# A nanobody against an Agenet domain-containing protein from Solanoideae

Target sequence: MNFPSRGLVESQHKLSFEVGDNIEVLCQDSGMKGCWFRCKVLQVSEKCLKVQYDDILDCDGPEKLEEWISSNRVASPDKLGIRCIGRLTVRPQLLEDSSDYSIEVGAAVDAWWSDGWWEGVVAEYDVFGSGHLHVYFPGENRISEIQRKNVRISRDWMDDKWVEVKGKKGIRSFINSSLTNVSSSASKSQGTAKI

Starting nanobody, numbered sequentially along the chain: EVQLVESGGGLVQPGGSLTLSCAASGFTVEDHRSAWYRQAPGKKRELVAGIIGFTYTRYMDSVKGRFTISRDNAKNSVYLQMNSLRAEDTAVYYCATRLDNPPSSNWGEEDFLWGQGTLVTVSS

Predicted complex (target, then binder):
Amino acid sequence: MNFPSRGLVESQHKLSFEVGDNIEVLCQDSGMKGCWFRCKVLQVSEKCLKVQYDDILDCDGPEKLEEWISSNRVASPDKLGIRCIGRLTVRPQLLEDSSDYSIEVGAAVDAWWSDGWWEGVVAEYDVFGSGHLHVYFPGENRISEIQRKNVRISRDWMDDKWVEVKGKKGIRSFINSSLTNVSSSASKSQGTAKI
Amino acid sequence: EVQLVESGGGLVQPGGSLTLSCAASGFTVEDHRSAWYRQAPGKKRELVAGIIGFTYTRYMDSVKGRFTISRDNAKNSVYLQMNSLRAEDTAVYYCATRLDNPPSSNWGEEDFLWGQGTLVTVSS
Repeated sequence: MNFPSRGLVESQHKLSFEVGDNIEVLCQDSGMKGCWFRCKVLQVSEKCLKVQYDDILDCDGPEKLEEWISSNRVASPDKLGIRCIGRLTVRPQLLEDSSDYSIEVGAAVDAWWSDGWWEGVVAEYDVFGSGHLHVYFPGENRISEIQRKNVRISRDWMDDKWVEVKGKKGIRSFINSSLTNVSSSASKSQGTAKI
Repeated sequence: EVQLVESGGGLVQPGGSLTLSCAASGFTVEDHRSAWYRQAPGKKRELVAGIIGFTYTRYMDSVKGRFTISRDNAKNSVYLQMNSLRAEDTAVYYCATRLDNPPSSNWGEEDFLWGQGTLVTVSS
């Protein structure tokens, strides 16, 4: 027998977070699917983290919302098939990159919109030179106009390192098909109404 | 240049209803946090209702089932429908938003854009 399974020897990667760490937590609830919320670790237990949300206030409790979350929950499969299989819903905070990267149609980005970093793909440039991008958010099947300065290059956290997320070829065709199909089949679909 | 303007407050009897409106100008309300706050005399300002992301709504426990927050993106406005009003709902109501994207990690409510407030008085 060679080594024991990697999971046994390398389980240190599973619980590397400590109290005080800045992390991001992926929300998968309807209305917030695909949003990474900024959090601080308040407590660590065997399979859970108590976190405080940096950007969400508690209506009835302390200043900012706190909750216990799983530290080892696997994210649901990505609608576009561009995300790493097996990635967790918890990761270190992605440090802000320079905004000077060339961003092309189809590039995988995170856009700051409302209360967090939303996973998206660049659908087009604003042809009128406004400095905005049109970003498709597959989690909620929506397009929003986002200032270029509010976009970061999207990455996945796997095996204790940041890995590249490849873009989506044919993103415009995918979006056209997705929006058209929803409006024809369900007339009252929540995620595909015009924005 | 940017501002929020609340309206719709007034005097109402217990059990009555009011609709508060918050009109935003100088920015697109959908791109930012949408929330209603209130402050009664001698109390801290408190978060009443908010919209997170596209459609997720949250409410303080004491108003759940009675109040409804909504956003009309075509009118660039946020609303608070208040039903079954009680004396303890008497307060100045504010809408508020955060314009920085992303905000600094140590932001506070002092960094919000606030409206001037609209008074709601629930009295017989």

All structures and outcomes here are computed rather than measured, with binding judged from predicted interfaces.

## CDR2 and CDR1

The first variant, R58Y in CDR2, scores below the starting sequence. The arginine hydrogen-bonds to the backbone of target L57 and rests against target C59, whereas tyrosine only grazes the target, and the nanobody shifts position. The lost hydrogen bond is a likely cause.

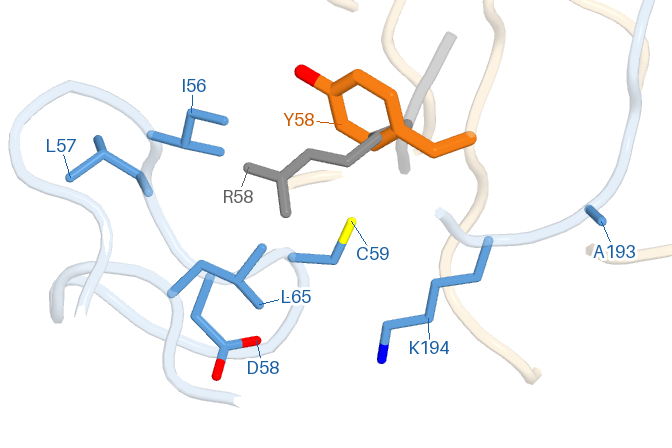
R58Y near target L57 and C59, with the old side chain gray, the new one orange and target residues blue. Here and below, any dashes link polar atoms that lie close in one sampled model; the text counts only contacts that most of the models share.

With D31P in CDR1, computed binding goes down sharply. Proline keeps the backbone hydrogen bond to target S114 and lies against target W113, but cannot reproduce the aspartate's hydrogen bond to that tryptophan. Nonpolar contact seems a poor replacement.

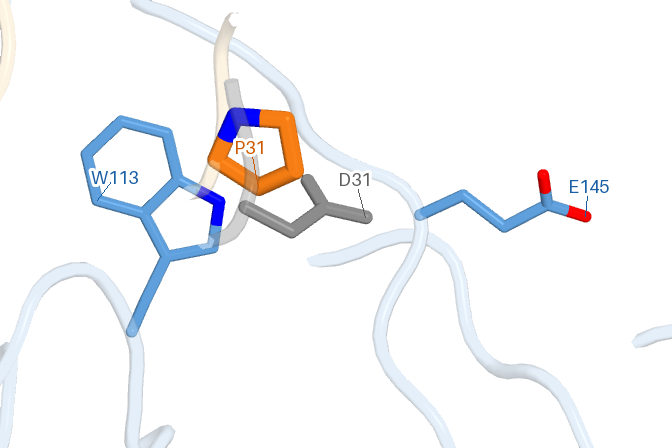
D31P beside target W113 and E145.

D31L, at the same position, gives a large predicted loss. The backbone bond to target S114 survives, but contact with target W113 disappears and the pose moves. Since two differently shaped residues fare alike, the missing polar group is a likelier explanation than proline's rigidity alone.

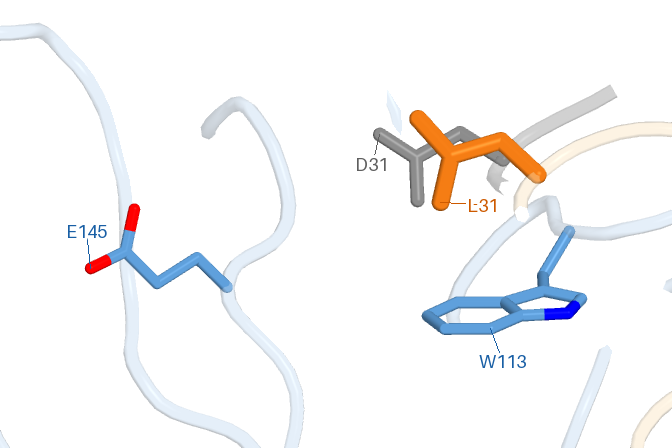
D31L with target W113 and E145.

## Along the CDR3 loop

Swapping in isoleucine, F112I, makes the modelled interaction weaker. The phenylalanine leans on target L57, while isoleucine finds no lasting partner. Both are hydrophobic, so the ring's reach or shape probably matters.

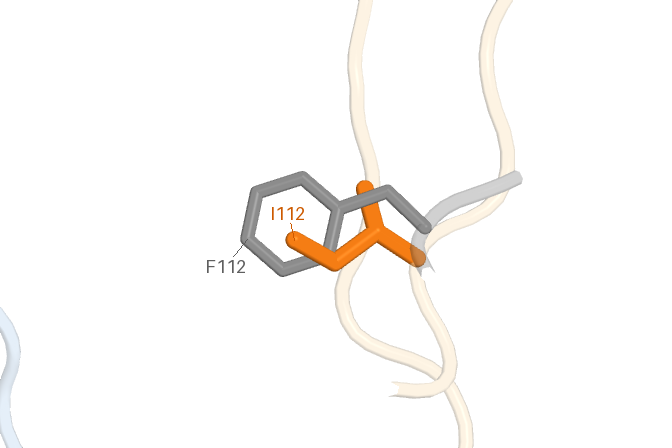
F112I, with the old binder superimposed on the new pose.

N101R is predicted to be harmful. The asparagine side chain touches and hydrogen-bonds to target W112. Arginine bonds to that residue through its backbone instead and forms a salt bridge with target D55, in a shifted pose. The new charge pair apparently does not repay the rearrangement.

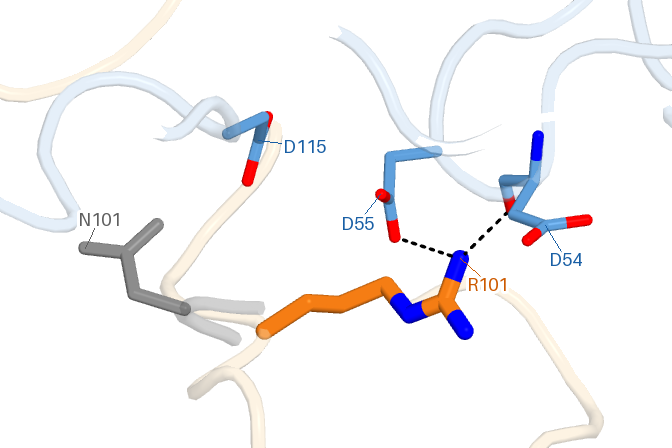
N101R near target D54, D55 and D115, with the old binder overlaid on the new pose.

Next door, P102W scores far below the parent sequence. Proline nestles against target W112 and W117; the new tryptophan keeps the first contact but trades the second for target N150. Its broad, rigid ring may fit this surface poorly.

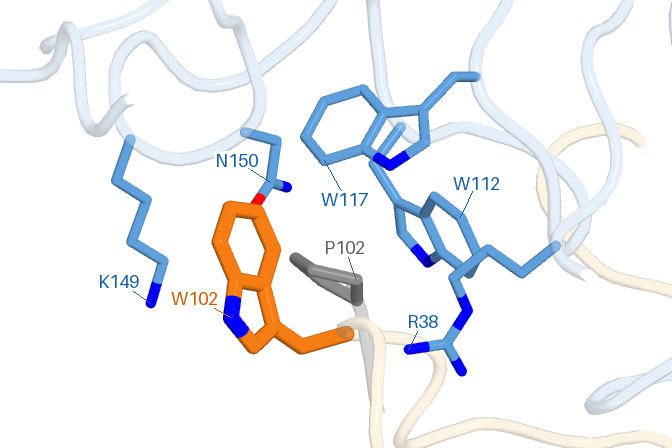
P102W among target W112, W117 and N150.

The N101G variant brings a steep drop in computed binding. Only a backbone hydrogen bond to target W112 now holds this position. Like arginine, glycine gives up the side-chain contacts with that tryptophan, but it offers no salt bridge in exchange and may also loosen the loop.

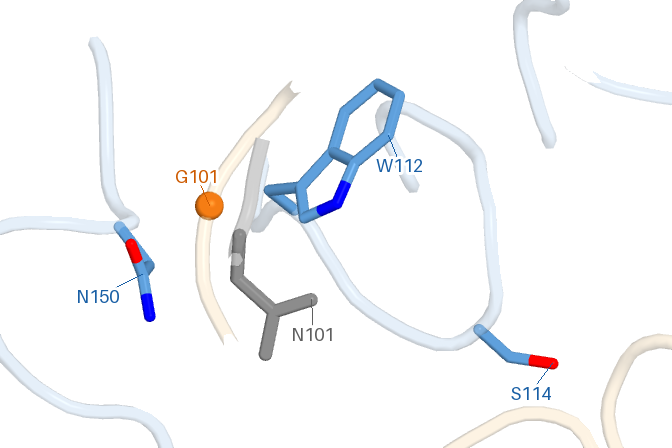
N101G with target W112, S114 and N150.

S104Q is predicted to be harmless, scoring about level with the parent sequence, and is not carried forward. Serine merely brushes target R38 and glutamine makes no consistent contact, so there seems little to win or lose here.

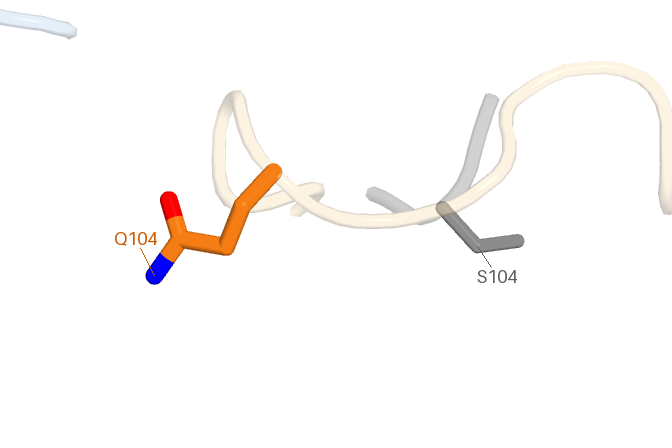
S104Q, with the old binder laid over the new pose.

After W107K, the modelled interaction gets much weaker. The tryptophan spreads across target D54, D55, L57 and K64, hydrogen-bonding to D55 and the backbone of D54. Lysine might be expected to pair with those aspartates, yet it settles on nothing. Opposite charge alone appears insufficient for this patch.

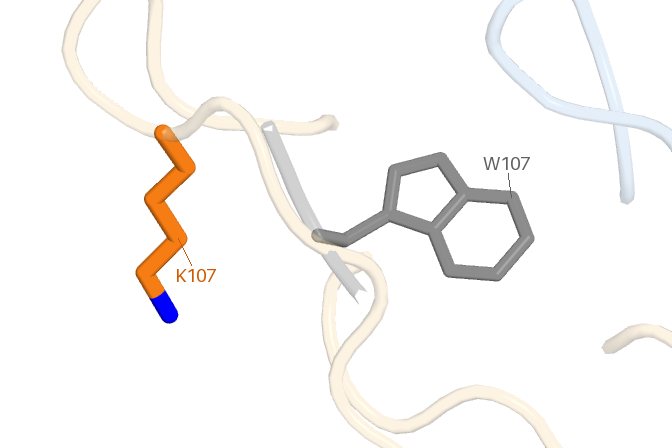
W107K, with the old binder aligned to the new pose.

W107L yields a predicted loss, though a smaller one. Leucine still covers target D55, I56 and L57, but makes neither hydrogen bond. Hydrophobic bulk seems to recover part of what the aromatic ring provides.

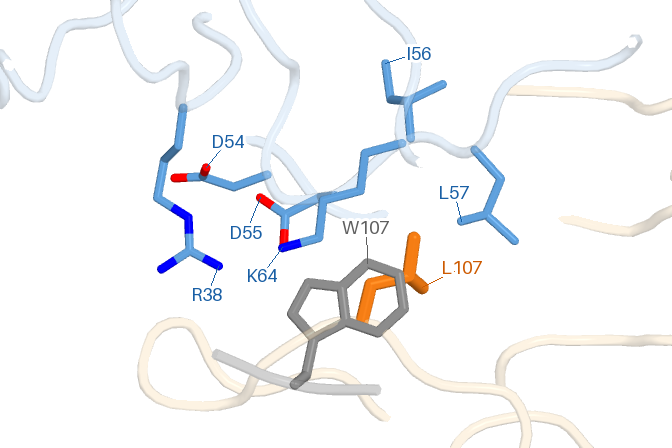
W107L against target D54, D55, I56 and L57.

## Packing positions in CDR2 and CDR3

In CDR2, I52V sends computed binding far down. Isoleucine touches target M32, F37, I56 and D115; valine, one carbon smaller, reaches only M32, and the nanobody repositions. Even a conservative swap can be costly, here perhaps because the extra carbon helps seat the loop.

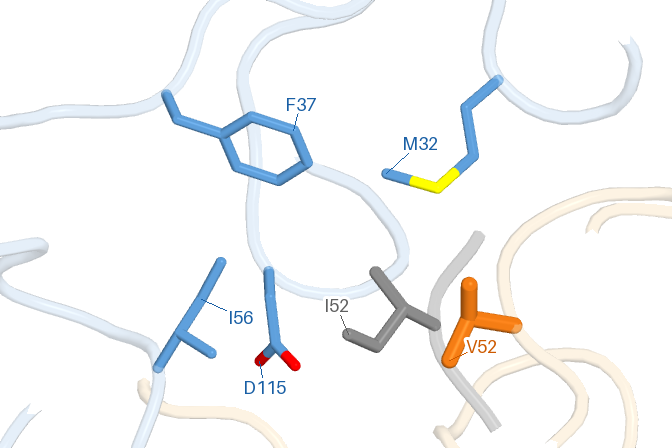
I52V among target M32, F37, I56 and D115.

In CDR3, P102S produces a predicted gain and becomes the parent sequence. Proline's packing against target W112 and W117 gives way to a backbone hydrogen bond with W112. Serine has a backbone NH and more freedom to turn, which may let the loop settle better. Binder R33 also gains a salt bridge to target D115, but that appears in several losing variants too and cannot by itself explain the gain.

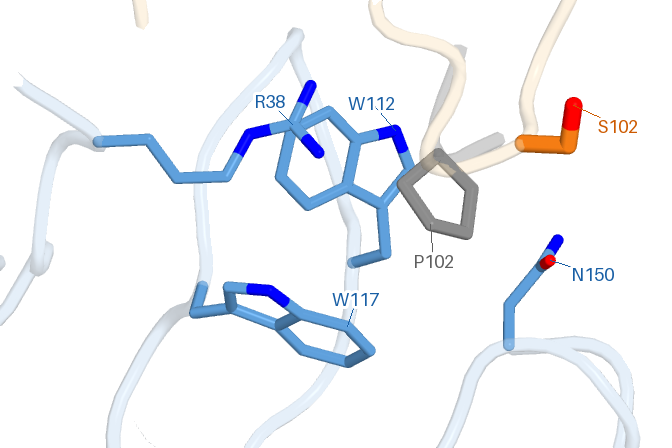
P102S beside target R38, W112 and W117.

Added to P102S, W107Y makes the modelled interaction stronger, and both swaps are carried forward. In this background, tryptophan contacts target D55, L57 and D115 and hydrogen-bonds to D55. Tyrosine keeps the same neighbors without that bond, so the contacts do not explain the improvement. Taken with lysine and leucine, it suggests a preference for an aromatic ring.

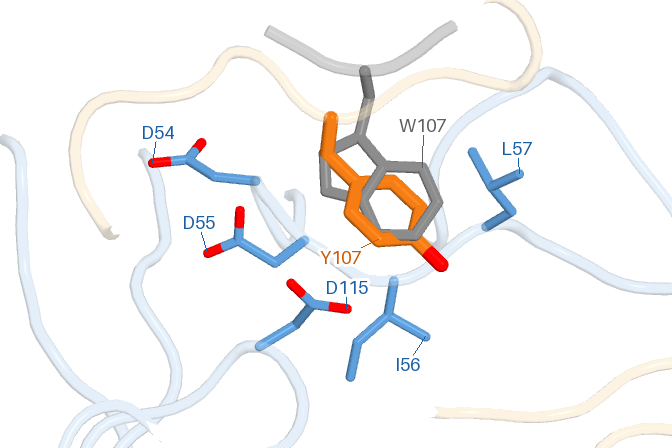
W107Y with target D55, L57 and D115.

Back in CDR2, F54I scores far below the parent sequence. Phenylalanine sits among target W113, W118, F137, E140 and R142. Isoleucine preserves the backbone hydrogen bond to target G31 but loses target W118 and F137, while binder R58 lets go of target L57 and C59. This aromatic cluster probably needs a flat ring that reaches well into it.

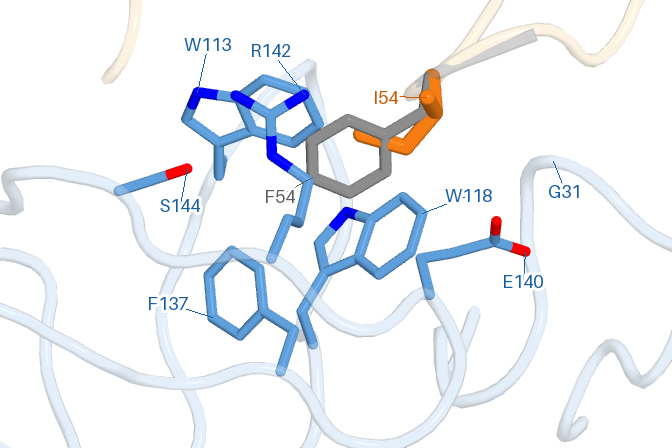
F54I among target G31, W113, W118 and F137.

## Around target D115, W112 and M32

With R33T in CDR1, computed binding goes down. In the parent sequence, the arginine forms a salt bridge with target D115 and hydrogen-bonds to the backbones of target D55, S114 and D115. Threonine bonds only to D115. Short and neutral, it presumably cannot tie the two target loops together.

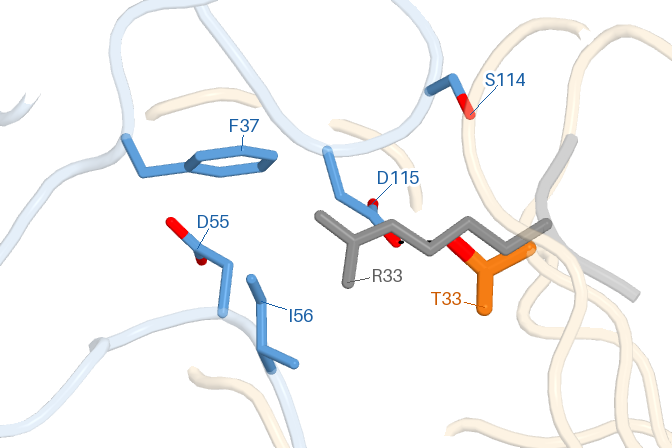
R33T near target D55, S114 and D115.

S102R in CDR3 leaves computed binding about unchanged, so serine stays. In the current parent sequence, serine only skims target W112. Arginine adds a salt bridge to target E96 and a hydrogen bond to the backbone of target K149. The cost of ordering and desolvating a long, charged side chain may cancel their benefit.

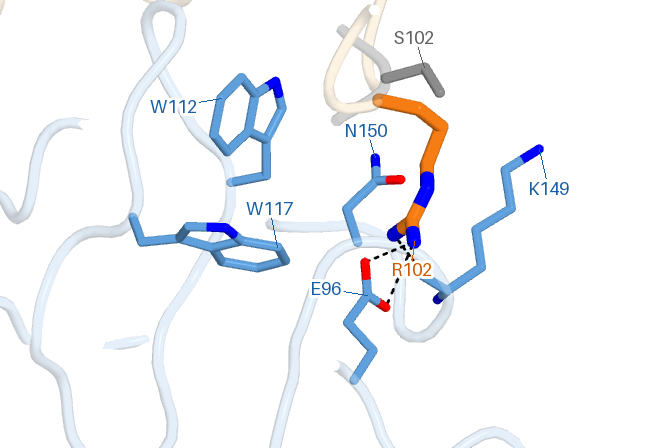
S102R with target E96, W112 and K149.

I52N in CDR2 is predicted to be very harmful. Packing against target M32 is replaced by a hydrogen bond to the backbone of target G31. Meanwhile, binder F54 loses its own bond to that glycine, and binder R33 loses its bonds to the backbones of target S114 and D115. The polar group appears to disrupt more than it adds.

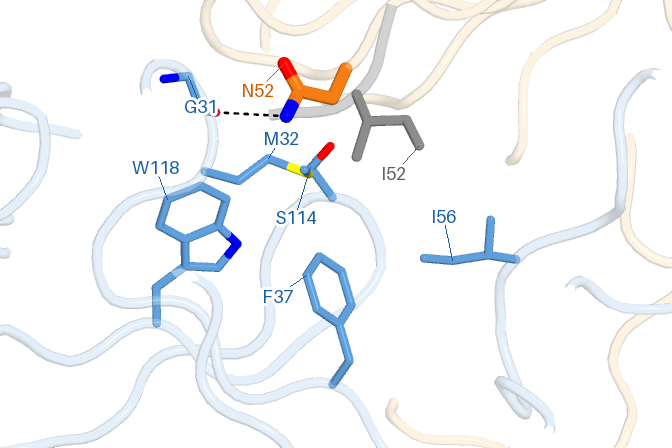
I52N beside target G31, M32 and S114.

## What this target wants from a binder

The best design overall carries P102S and W107Y, scores above the start and has a confidently predicted interface.

Final sequence: EVQLVESGGGLVQPGGSLTLSCAASGFTVEDHRSAWYRQAPGKKRELVAGIIGFTYTRYMDSVKGRFTISRDNAKNSVYLQMNSLRAEDTAVYYCATRLDNSPSSNYGEEDFLWGQGTLVTVSS

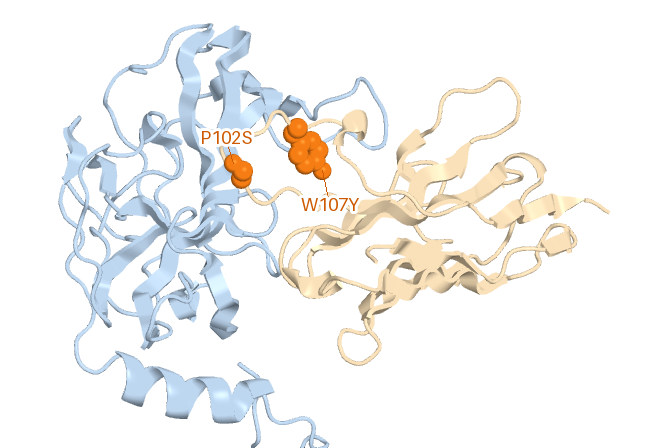
The final complex, with the target pale blue, the binder pale orange and the side chains from P102S and W107Y as orange spheres.

The predictions favor aromatic rings at three binder positions: F54 in the cluster of target W113, W118 and F137, and Y107 and F112 against target L57. Aliphatic replacements lower computed binding at all three, as does lysine at 107. Binder position 52, beside target M32, does best with isoleucine, and neither smaller valine nor polar asparagine can stand in.

Around this packing, the models favor specific polar groups on the binder: D31 for target W113, R33 for target D115 and nearby backbone, and R58 for the backbone of target L57. Binder N101 is also worth keeping, although its swaps were tested only in the starting design and its final contact is a backbone bond to target N150.

Binder position 102 is predicted to prefer serine over proline and to accept arginine about equally, while 104 tolerates glutamine. The predictions argue against tryptophan at 102, glycine at 101 and nonpolar residues at 31, and against assuming that an added salt bridge will help.